# Reading substitutions in a nanobody against an ester cyclase

The target is an ester cyclase from Ktedonobacterales: MLTEANKAVARDFYEAIKAYNEGDELALERVLAPSFVNHRPLAGQTPDIEGLKLPAFHQAFSQIHVTILDQIAEEDKVVDVTAWSLLHTGEFMGVPATGKRISYTEINVLRVVDGMVVERWGLPDEIHILQQLGIVSLQA

The starting binder is a 115-residue nanobody: QLQLVESGGGLVQAGGSMRLSCAASRNIDDYYVGWHRQAPGKQRELVAKIGGDHANQADSVKGRFTISRDNTKNTVYLQMNSLKVEDTAVYYCAAYVRRSTEDYWGQGTQVTVSS

Here is the predicted structure of the unmutated complex.
Amino acid sequence: MLTEANKAVARDFYEAIKAYNEGDELALERVLAPSFVNHRPLAGQTPDIEGLKLPAFHQAFSQIHVTILDQIAEEDKVVDVTAWSLLHTGEFMGVPATGKRISYTEINVLRVVDGMVVERWGLPDEIHILQQLGIVSLQA
Amino acid sequence: QLQLVESGGGLVQAGGSMRLSCAASRNIDDYYVGWHRQAPGKQRELVAKIGGDHANQADSVKGRFTISRDNTKNTVYLQMNSLKVEDTAVYYCAAYVRRSTEDYWGQGTQVTVSS
Repeated sequence: MLTEANKAVARDFYEAIKAYNEGDELALERVLAPSFVNHRPLAGQTPDIEGLKLPAFHQAFSQIHVTILDQIAEEDKVVDVTAWSLLHTGEFMGVPATGKRISYTEINVLRVVDGMVVERWGLPDEIHILQQLGIVSLQA
Repeated sequence: QLQLVESGGGLVQAGGSMRLSCAASRNIDDYYVGWHRQAPGKQRELVAKIGGDHANQADSVKGRFTISRDNTKNTVYLQMNSLKVEDTAVYYCAAYVRRSTEDYWGQGTQVTVSS
């Protein structure tokens, strides 16, 4: 069924990010369409495949584990609620490697066409990452 | 082992056309095949990809480049029209499956677009 096939492509997207982090230079190109658009890039990132290569992120974090907590597919879209676990092994935003395991939730909406991811809207819990690294502190 | 050989590169004037071929040593029906390019001093980038009969192109070449496949010849083509000087690069074909750490690469073919 098409929605089940699209869910499988979405799962491959997270495995591709892990593989890219581990040195597989083409992991993202295997899953993403050349026309891929990342709709909410960070400042200074291009909204394409190259922008997803996030060198500041991949230099700082290793041993990426992604667990899909829930996955909803309709038509050509897949919505994934994911739990991320990262090991802080390099410098990030001026903070040297701490060796801490960082965890956060991320929601992604992926559009899948012809077995390729063509669009992404991603919403990581960035503040939770920054709090765990001591970069920000929110007052109660 | 899968071997890929690119051909068809060379010198062309801006506005011209050129067709690249990527010949595979065996059946590639189950592979995605992408054309990548690397201009001097730049990172290699994916410009077109085909899986089965479904083709997609990067926005930078949309409307100008067309990727296609002839399964009877185990060959993938990149038709390049309306060439610009910024299309000058070494063009590589690659074959992959989504969940594999094994990629197969050709050795590349030079495309030079002169003004």

Numbering is sequential along each chain, and residues belong to the binder unless marked as the target's. Nothing here is measured in a lab: all structures and outcomes are computed predictions.

The site combines target helix residues Asp12, Leu26, Glu29 and Arg30 with neighbouring loops and strand residue Met116. Initially, the binder's CDR3 faces target Asp12 and Arg30, CDR2 covers target Pro34, and CDR1 meets target Met116. Framework residues lie against target Glu25, Leu26 and Glu29.

## Variant 1: Asn56 to Tyr, Gln57 to Tyr, Asp103 to Ser

This variant gives a large loss in predicted affinity against the start. Asn56 normally hydrogen-bonds to target Ser35, Gln57 is peripheral, and Asp103 forms a salt bridge with target Arg30. No reliable pose emerges, so the loss of those polar links is only a possible cause.

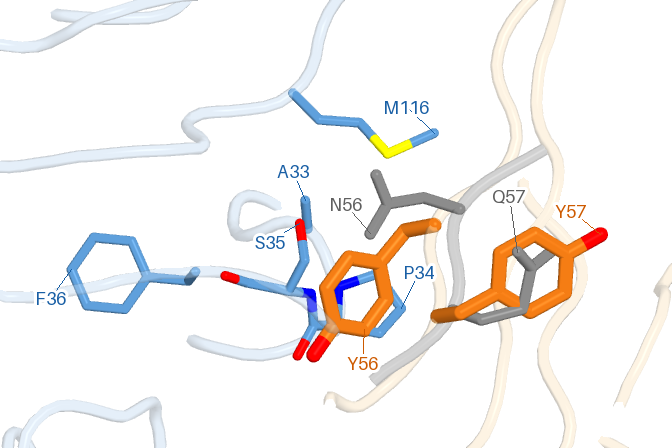
Asn56 to Tyr and Gln57 to Tyr near target Pro34 and Ser35, with old side chains gray, new ones orange and target residues blue. Here and below, any dashes link polar atoms that lie close in one sampled model; only those that persist from model to model count as bonds in the text.

## Variant 2: Tyr32 to Lys, Asn56 to Gly, Val97 to Arg

Predicted binding under these substitutions is improved. In CDR1, position 32 trades packing against target Met116 for a hydrogen bond to the backbone of target Arg30. Gly56 gives up the bonds to target Ser35, and Arg97, like valine, only grazes target Arg30.

The binder shifts, and framework His36 gains a hydrogen bond to target Glu29. The new seating may explain the gain, though no substitution is isolated. All three carry forward.

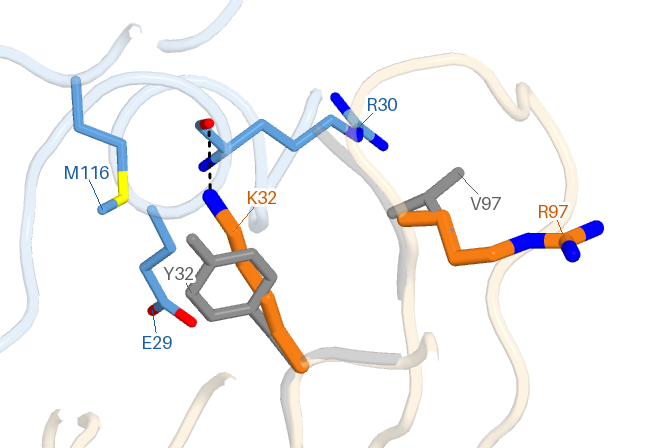
Tyr32 to Lys and Val97 to Arg, with target Glu29, Arg30 and Met116.

## Variant 3: Lys32 to Tyr, Tyr96 to Phe, Arg97 to Thr

In terms of predicted binding, this set makes the binder far inferior to the running best. It removes the Lys32 amine and the Tyr96 hydroxyl, the likely hydrogen-bond donors to target Arg30 and Glu29, along with the marginal Arg97. Those bonds may matter, but the new placement is uncertain.

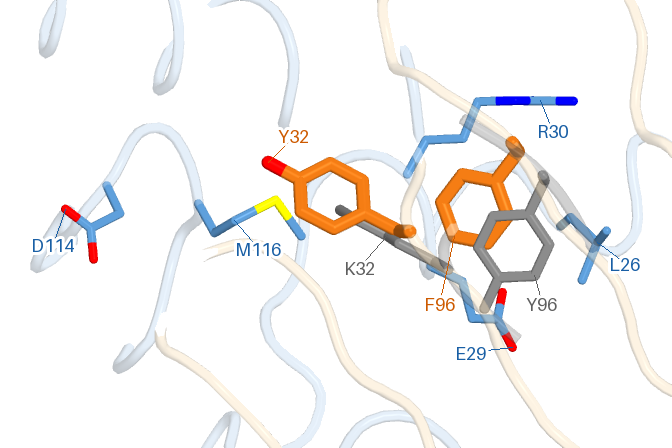
Lys32 to Tyr and Tyr96 to Phe, with target Leu26, Glu29 and Arg30.

## Variant 4: Gly52 to Ala

Introducing Gly52 to Ala is expected to lower binding sharply. This CDR2 glycine has no lasting target contact, and the variant has no dependable pose, so contacts do not explain the result. The loop may need a backbone shape that glycine permits.

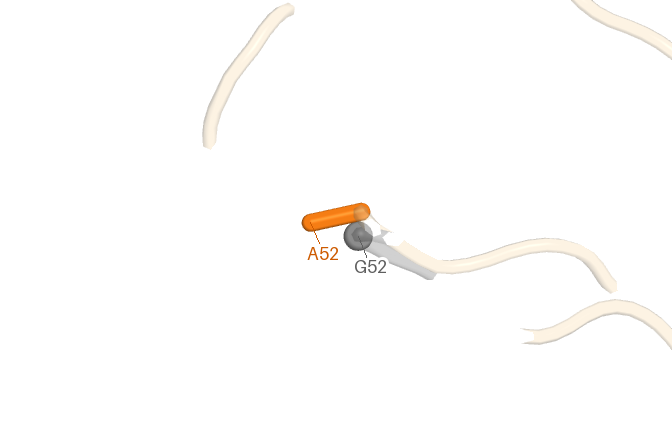
Gly52 to Ala, with no target residue close enough to draw.

## Variant 5: Lys32 to His, Lys49 to Ile, Tyr96 to Met

With these substitutions in place, the binder is predicted to outperform the running best. His32 bonds to the target backbone at Glu29 instead of Arg30. In CDR2, Ile49 rests against target Glu29 and Pro34 but loses lysine's backbone hydrogen bonds. Met96 drops tyrosine's bond to target Glu29 while still covering target Leu26, Glu29 and Arg30, where its flexible chain may fit better. All three are kept.

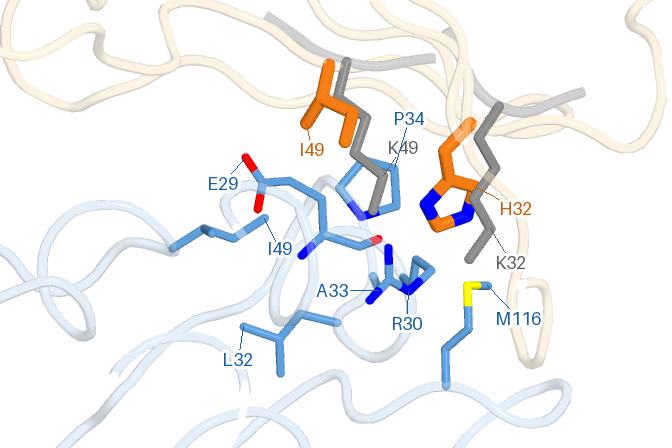
Lys49 to Ile and Lys32 to His, with target Glu29, Arg30 and Pro34.

## Variant 6: His54 to Gly, Arg97 to Val, Arg99 to Ser

The predicted binding outcome, compared with the running best, is a large loss. His54 had lain against target Pro34, while the arginines skimmed target Arg30 and Asp12. The binder now adopts a different pose, with Ser99 at target Gly44 and Gln45, suggesting that the replaced residues help hold the earlier one.

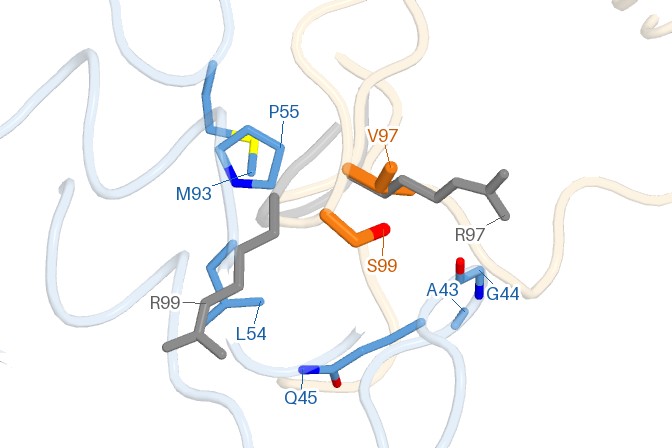
Arg99 to Ser and Arg97 to Val, with target Ala43, Gly44 and Gln45.

## Variant 7: Arg97 to Val, Arg98 to Gly, Arg99 to Ser

This variant brings a steep drop in predicted affinity. Arg98 had hydrogen-bonded to the backbone of target Gly115, while its neighbours made only light contact. No trustworthy complex is modelled, perhaps because CDR3 sheds three positive charges near acidic target Asp12.

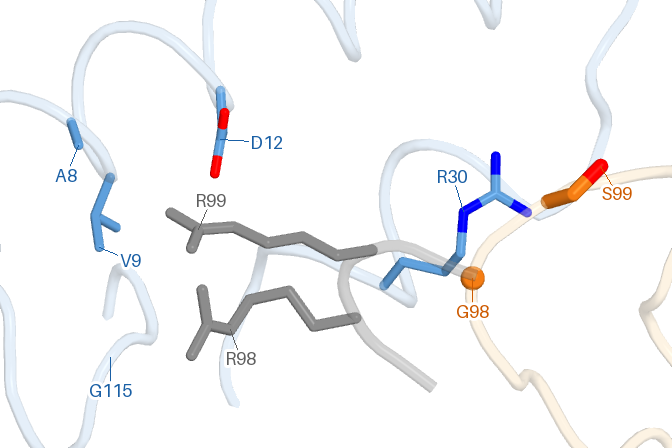
Arg98 to Gly and Arg99 to Ser, with target Asp12 and Gly115.

## Variant 8: Ile49 to Leu, Ile50 to Tyr, Gly51 to Phe

Modelled binding under these substitutions is severely impaired. Of these CDR2 residues, Ile49 had sat against target Glu29 and Pro34, and the others only brushed that proline. Two added rings could crowd or reshape the loop, though there is no clear pose to confirm it.

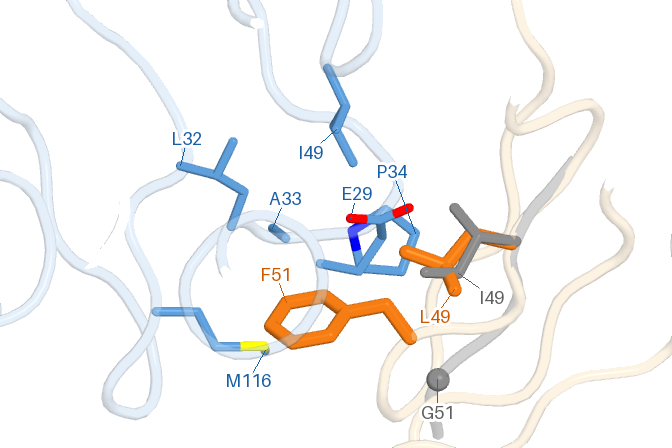
Ile49 to Leu and Gly51 to Phe, with target Glu29 and Pro34.

## Variant 9: Ile50 to Leu, Gln57 to Asn, Arg97 to Gly

For predicted binding, this combination leaves the binder far inferior to the running best. The original residues scarcely reach target Pro34, Asp48 and Arg30, respectively, and the variant cannot be placed reliably. Direct contacts offer little explanation.

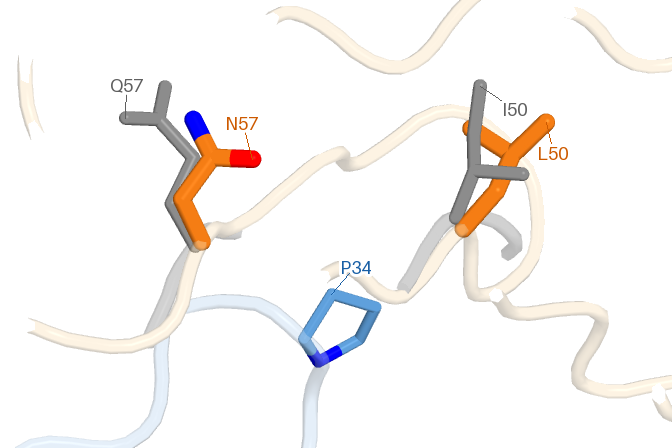
Gln57 to Asn and Ile50 to Leu, with target Pro34.

## Variant 10: Ile49 to Lys, Gln57 to Tyr, Met96 to Tyr

Introducing these substitutions is predicted to lower binding greatly. Lys49 regains backbone bonds to target Glu29 and Leu32, and Tyr57 stays peripheral, but Tyr96 lacks methionine's contact with target Arg30. His32 and His36 both lose their hydrogen bonds to target Glu29, and Asp59 nears the like-charged target Asp48. Together these costs may outweigh the added bonds.

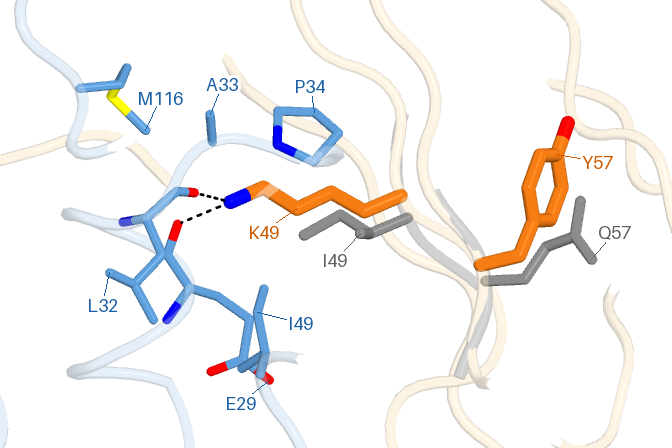
Ile49 to Lys and Gln57 to Tyr, with target Glu29, Leu32 and Pro34.

## Variant 11: His32 to Tyr, Ile49 to Lys, Gly56 to Ser

With this trio in place, the binder is expected to underperform the running best by a wide margin. Tyr32 swaps a backbone bond to target Glu29 for packing against target Met116, Lys49 bonds to the target backbone, and Ser56 bonds to target Ser35. The pose shifts, and His36 loses its bond to target Glu29. The contacts resemble the start's, suggesting a return to that less favorable seating.

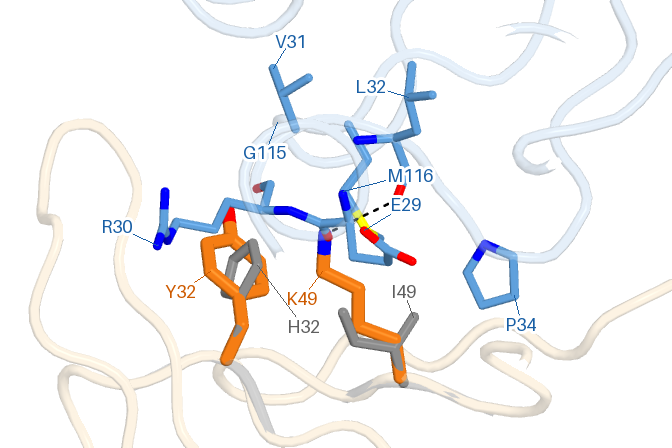
Ile49 to Lys and His32 to Tyr, with target Glu29, Pro34 and Met116.

## Variant 12: Ile49 to Lys

The computed binding outcome for Ile49 to Lys, against the running best, is a gain. Lysine keeps the contact with target Pro34 and donates hydrogen bonds to the backbone of target Glu29 and Leu32, which isoleucine's side chain cannot do. His32 loses its own backbone bond but settles against target Pro34 and Met116.

Lys49 carries forward. Since it helps alone, the losses in variants 10 and 11 probably stem from the accompanying substitutions.

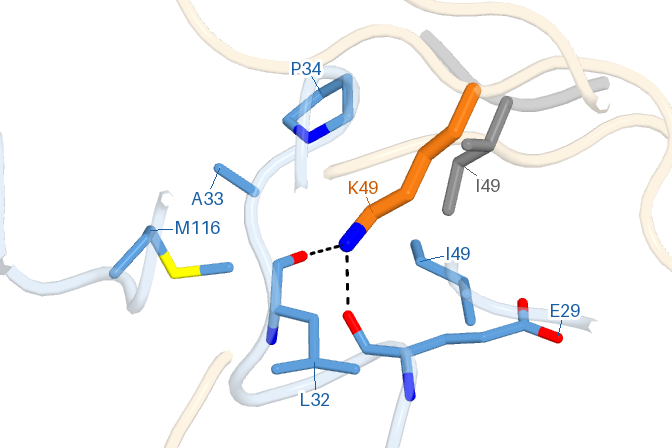
Ile49 to Lys, with target Glu29, Leu32 and Pro34.

## Variant 13: His54 to Trp, Arg98 to Thr, Arg99 to His

This variant yields a large loss of predicted affinity. In the running best, His54 hydrogen-bonds to target Asp114, and both arginines form salt bridges with target Asp12. The new pose is unresolved, but threonine and a mostly neutral histidine are unlikely to replace that charge pairing.

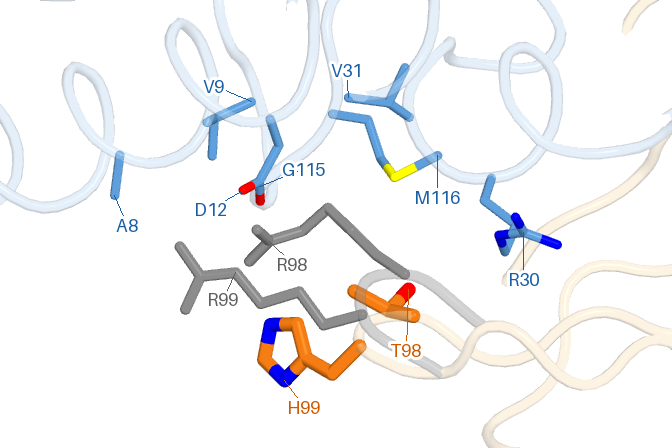
Arg98 to Thr and Arg99 to His, with target Asp12 and Gly115.

## Variant 14: His54 to Ala, Gly56 to Asn, Gln57 to Tyr

Predicted binding under this set is strongly impaired, with no convincing pose. Alanine cannot keep histidine's bond to target Asp114, and positions 56 and 57 gain bulk where they had just skirted target Pro34. Either effect could unsettle CDR2.

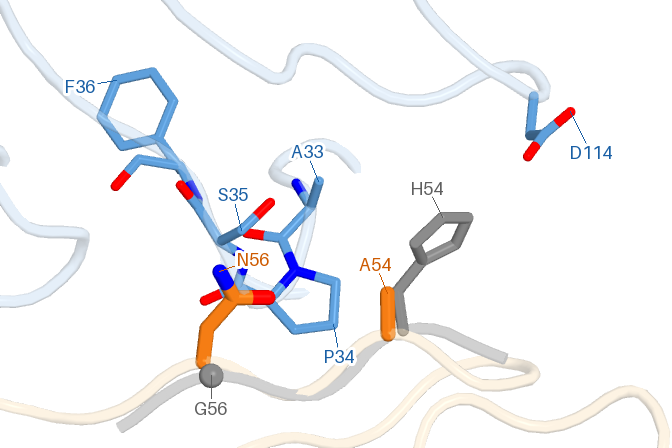
His54 to Ala and Gly56 to Asn, with target Pro34, Ser35 and Asp114.

## Variant 15: Ile50 to Phe, Arg98 to Trp, Arg99 to Tyr

In terms of modelled binding, these aromatic substitutions make the binder much worse than the running best. Ile50 had little contact to lose, whereas neutral rings cannot reproduce the arginines' salt bridges with target Asp12. Without a firm pose, that explanation remains tentative.

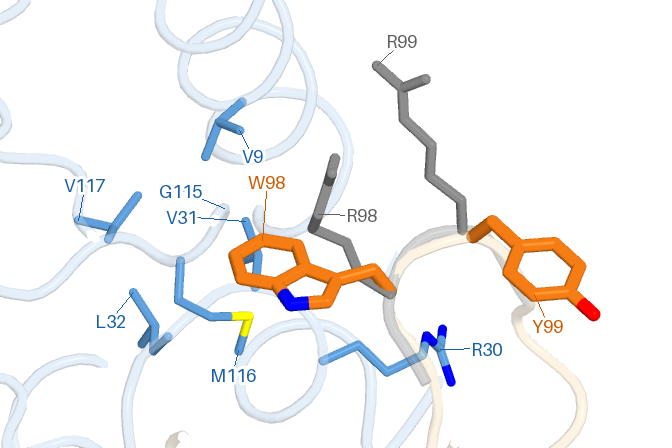
Arg98 to Trp and Arg99 to Tyr, with target Val9, Arg30 and Gly115.

## Variant 16: Ala58 to Arg, Arg97 to Tyr, Arg98 to Met

Introducing this combination is expected to lower binding substantially. Positions 58 and 97 make little contact before or after. Met98 lies against target Val9 and Gly115 but lacks the salt bridge to target Asp12. The pose shifts, also breaking the bridge from Arg44 to target Glu25. Nonpolar packing seems a poor exchange for these charge pairs.

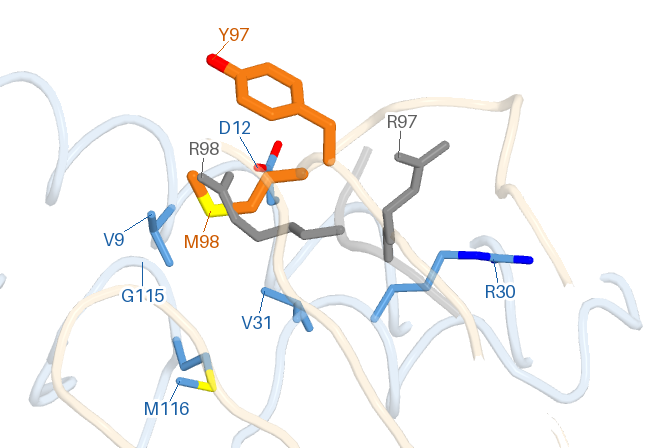
Arg98 to Met and Arg97 to Tyr, with target Val9, Asp12 and Gly115.

## Variant 17: Ser100 to Asp

With Ser100 to Asp in place, the binder falls far below the running best in predicted binding. Ser100 only grazes target Arg30, and the variant has no reliable pose, so contacts leave the cause open. A negative charge might divert the neighbouring CDR3 arginines or be repelled by the acidic site.

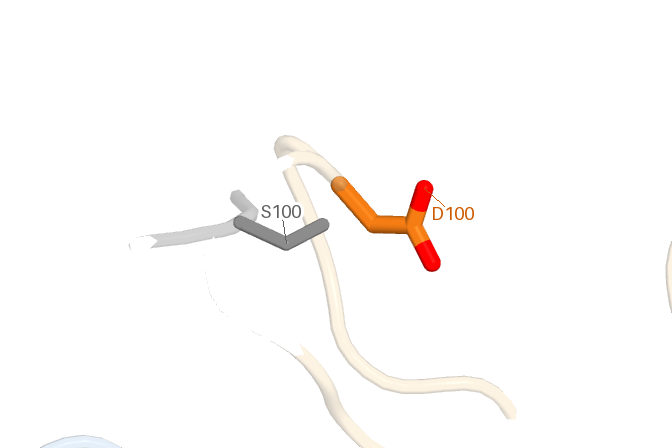
Ser100 to Asp, with no target residue near enough to show.

## What the target wants from a binder

The best design overall is variant 12: QLQLVESGGGLVQAGGSMRLSCAASRNIDDYHVGWHRQAPGKQRELVAKIGGDHAGQADSVKGRFTISRDNTKNTVYLQMNSLKVEDTAVYYCAAMRRRSTEDYWGQGTQVTVSS

It differs from the start by Tyr32 to His, Asn56 to Gly, Tyr96 to Met and Val97 to Arg. Its predicted binding is far better, and its interface is modelled with confidence.

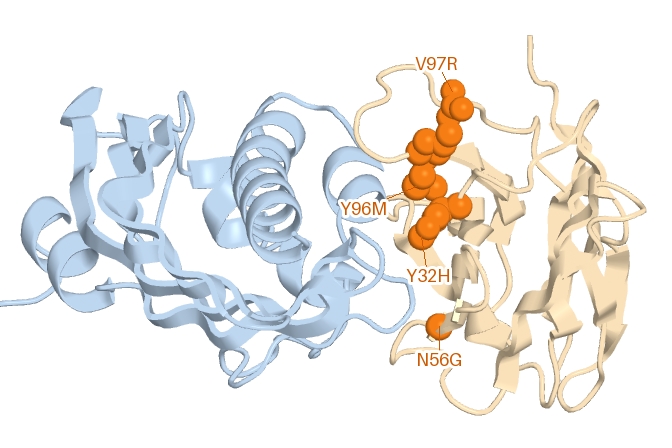
The final complex, with the target pale blue, the binder pale orange and side chains that differ from the start as orange spheres.

The predictions favor positive side chains facing the target's acids and exposed backbone: Arg98 and Arg99 at target Asp12, Arg44 at target Glu25, and Lys49 at the backbone of target Glu29 and Leu32. Only Lys49 has its benefit isolated, in comparison with isoleucine.

They also favor nonpolar cover over target Leu26 from Met96 and Trp105, a compact His32 against target Pro34 and Met116, and a small residue at 56. Around these, His36 and His54 hydrogen-bond to target Glu29 and Asp114, and Asp103 pairs with target Arg30. These preferences rest on modelled contacts and grouped substitutions.

The clearest things to avoid are Gly52 to Ala and Ser100 to Asp, each heavily penalized alone. Combinations that remove CDR3 arginines or add aromatic bulk to CDR2 also fare poorly in the predictions. A position with little target contact is not necessarily free to change.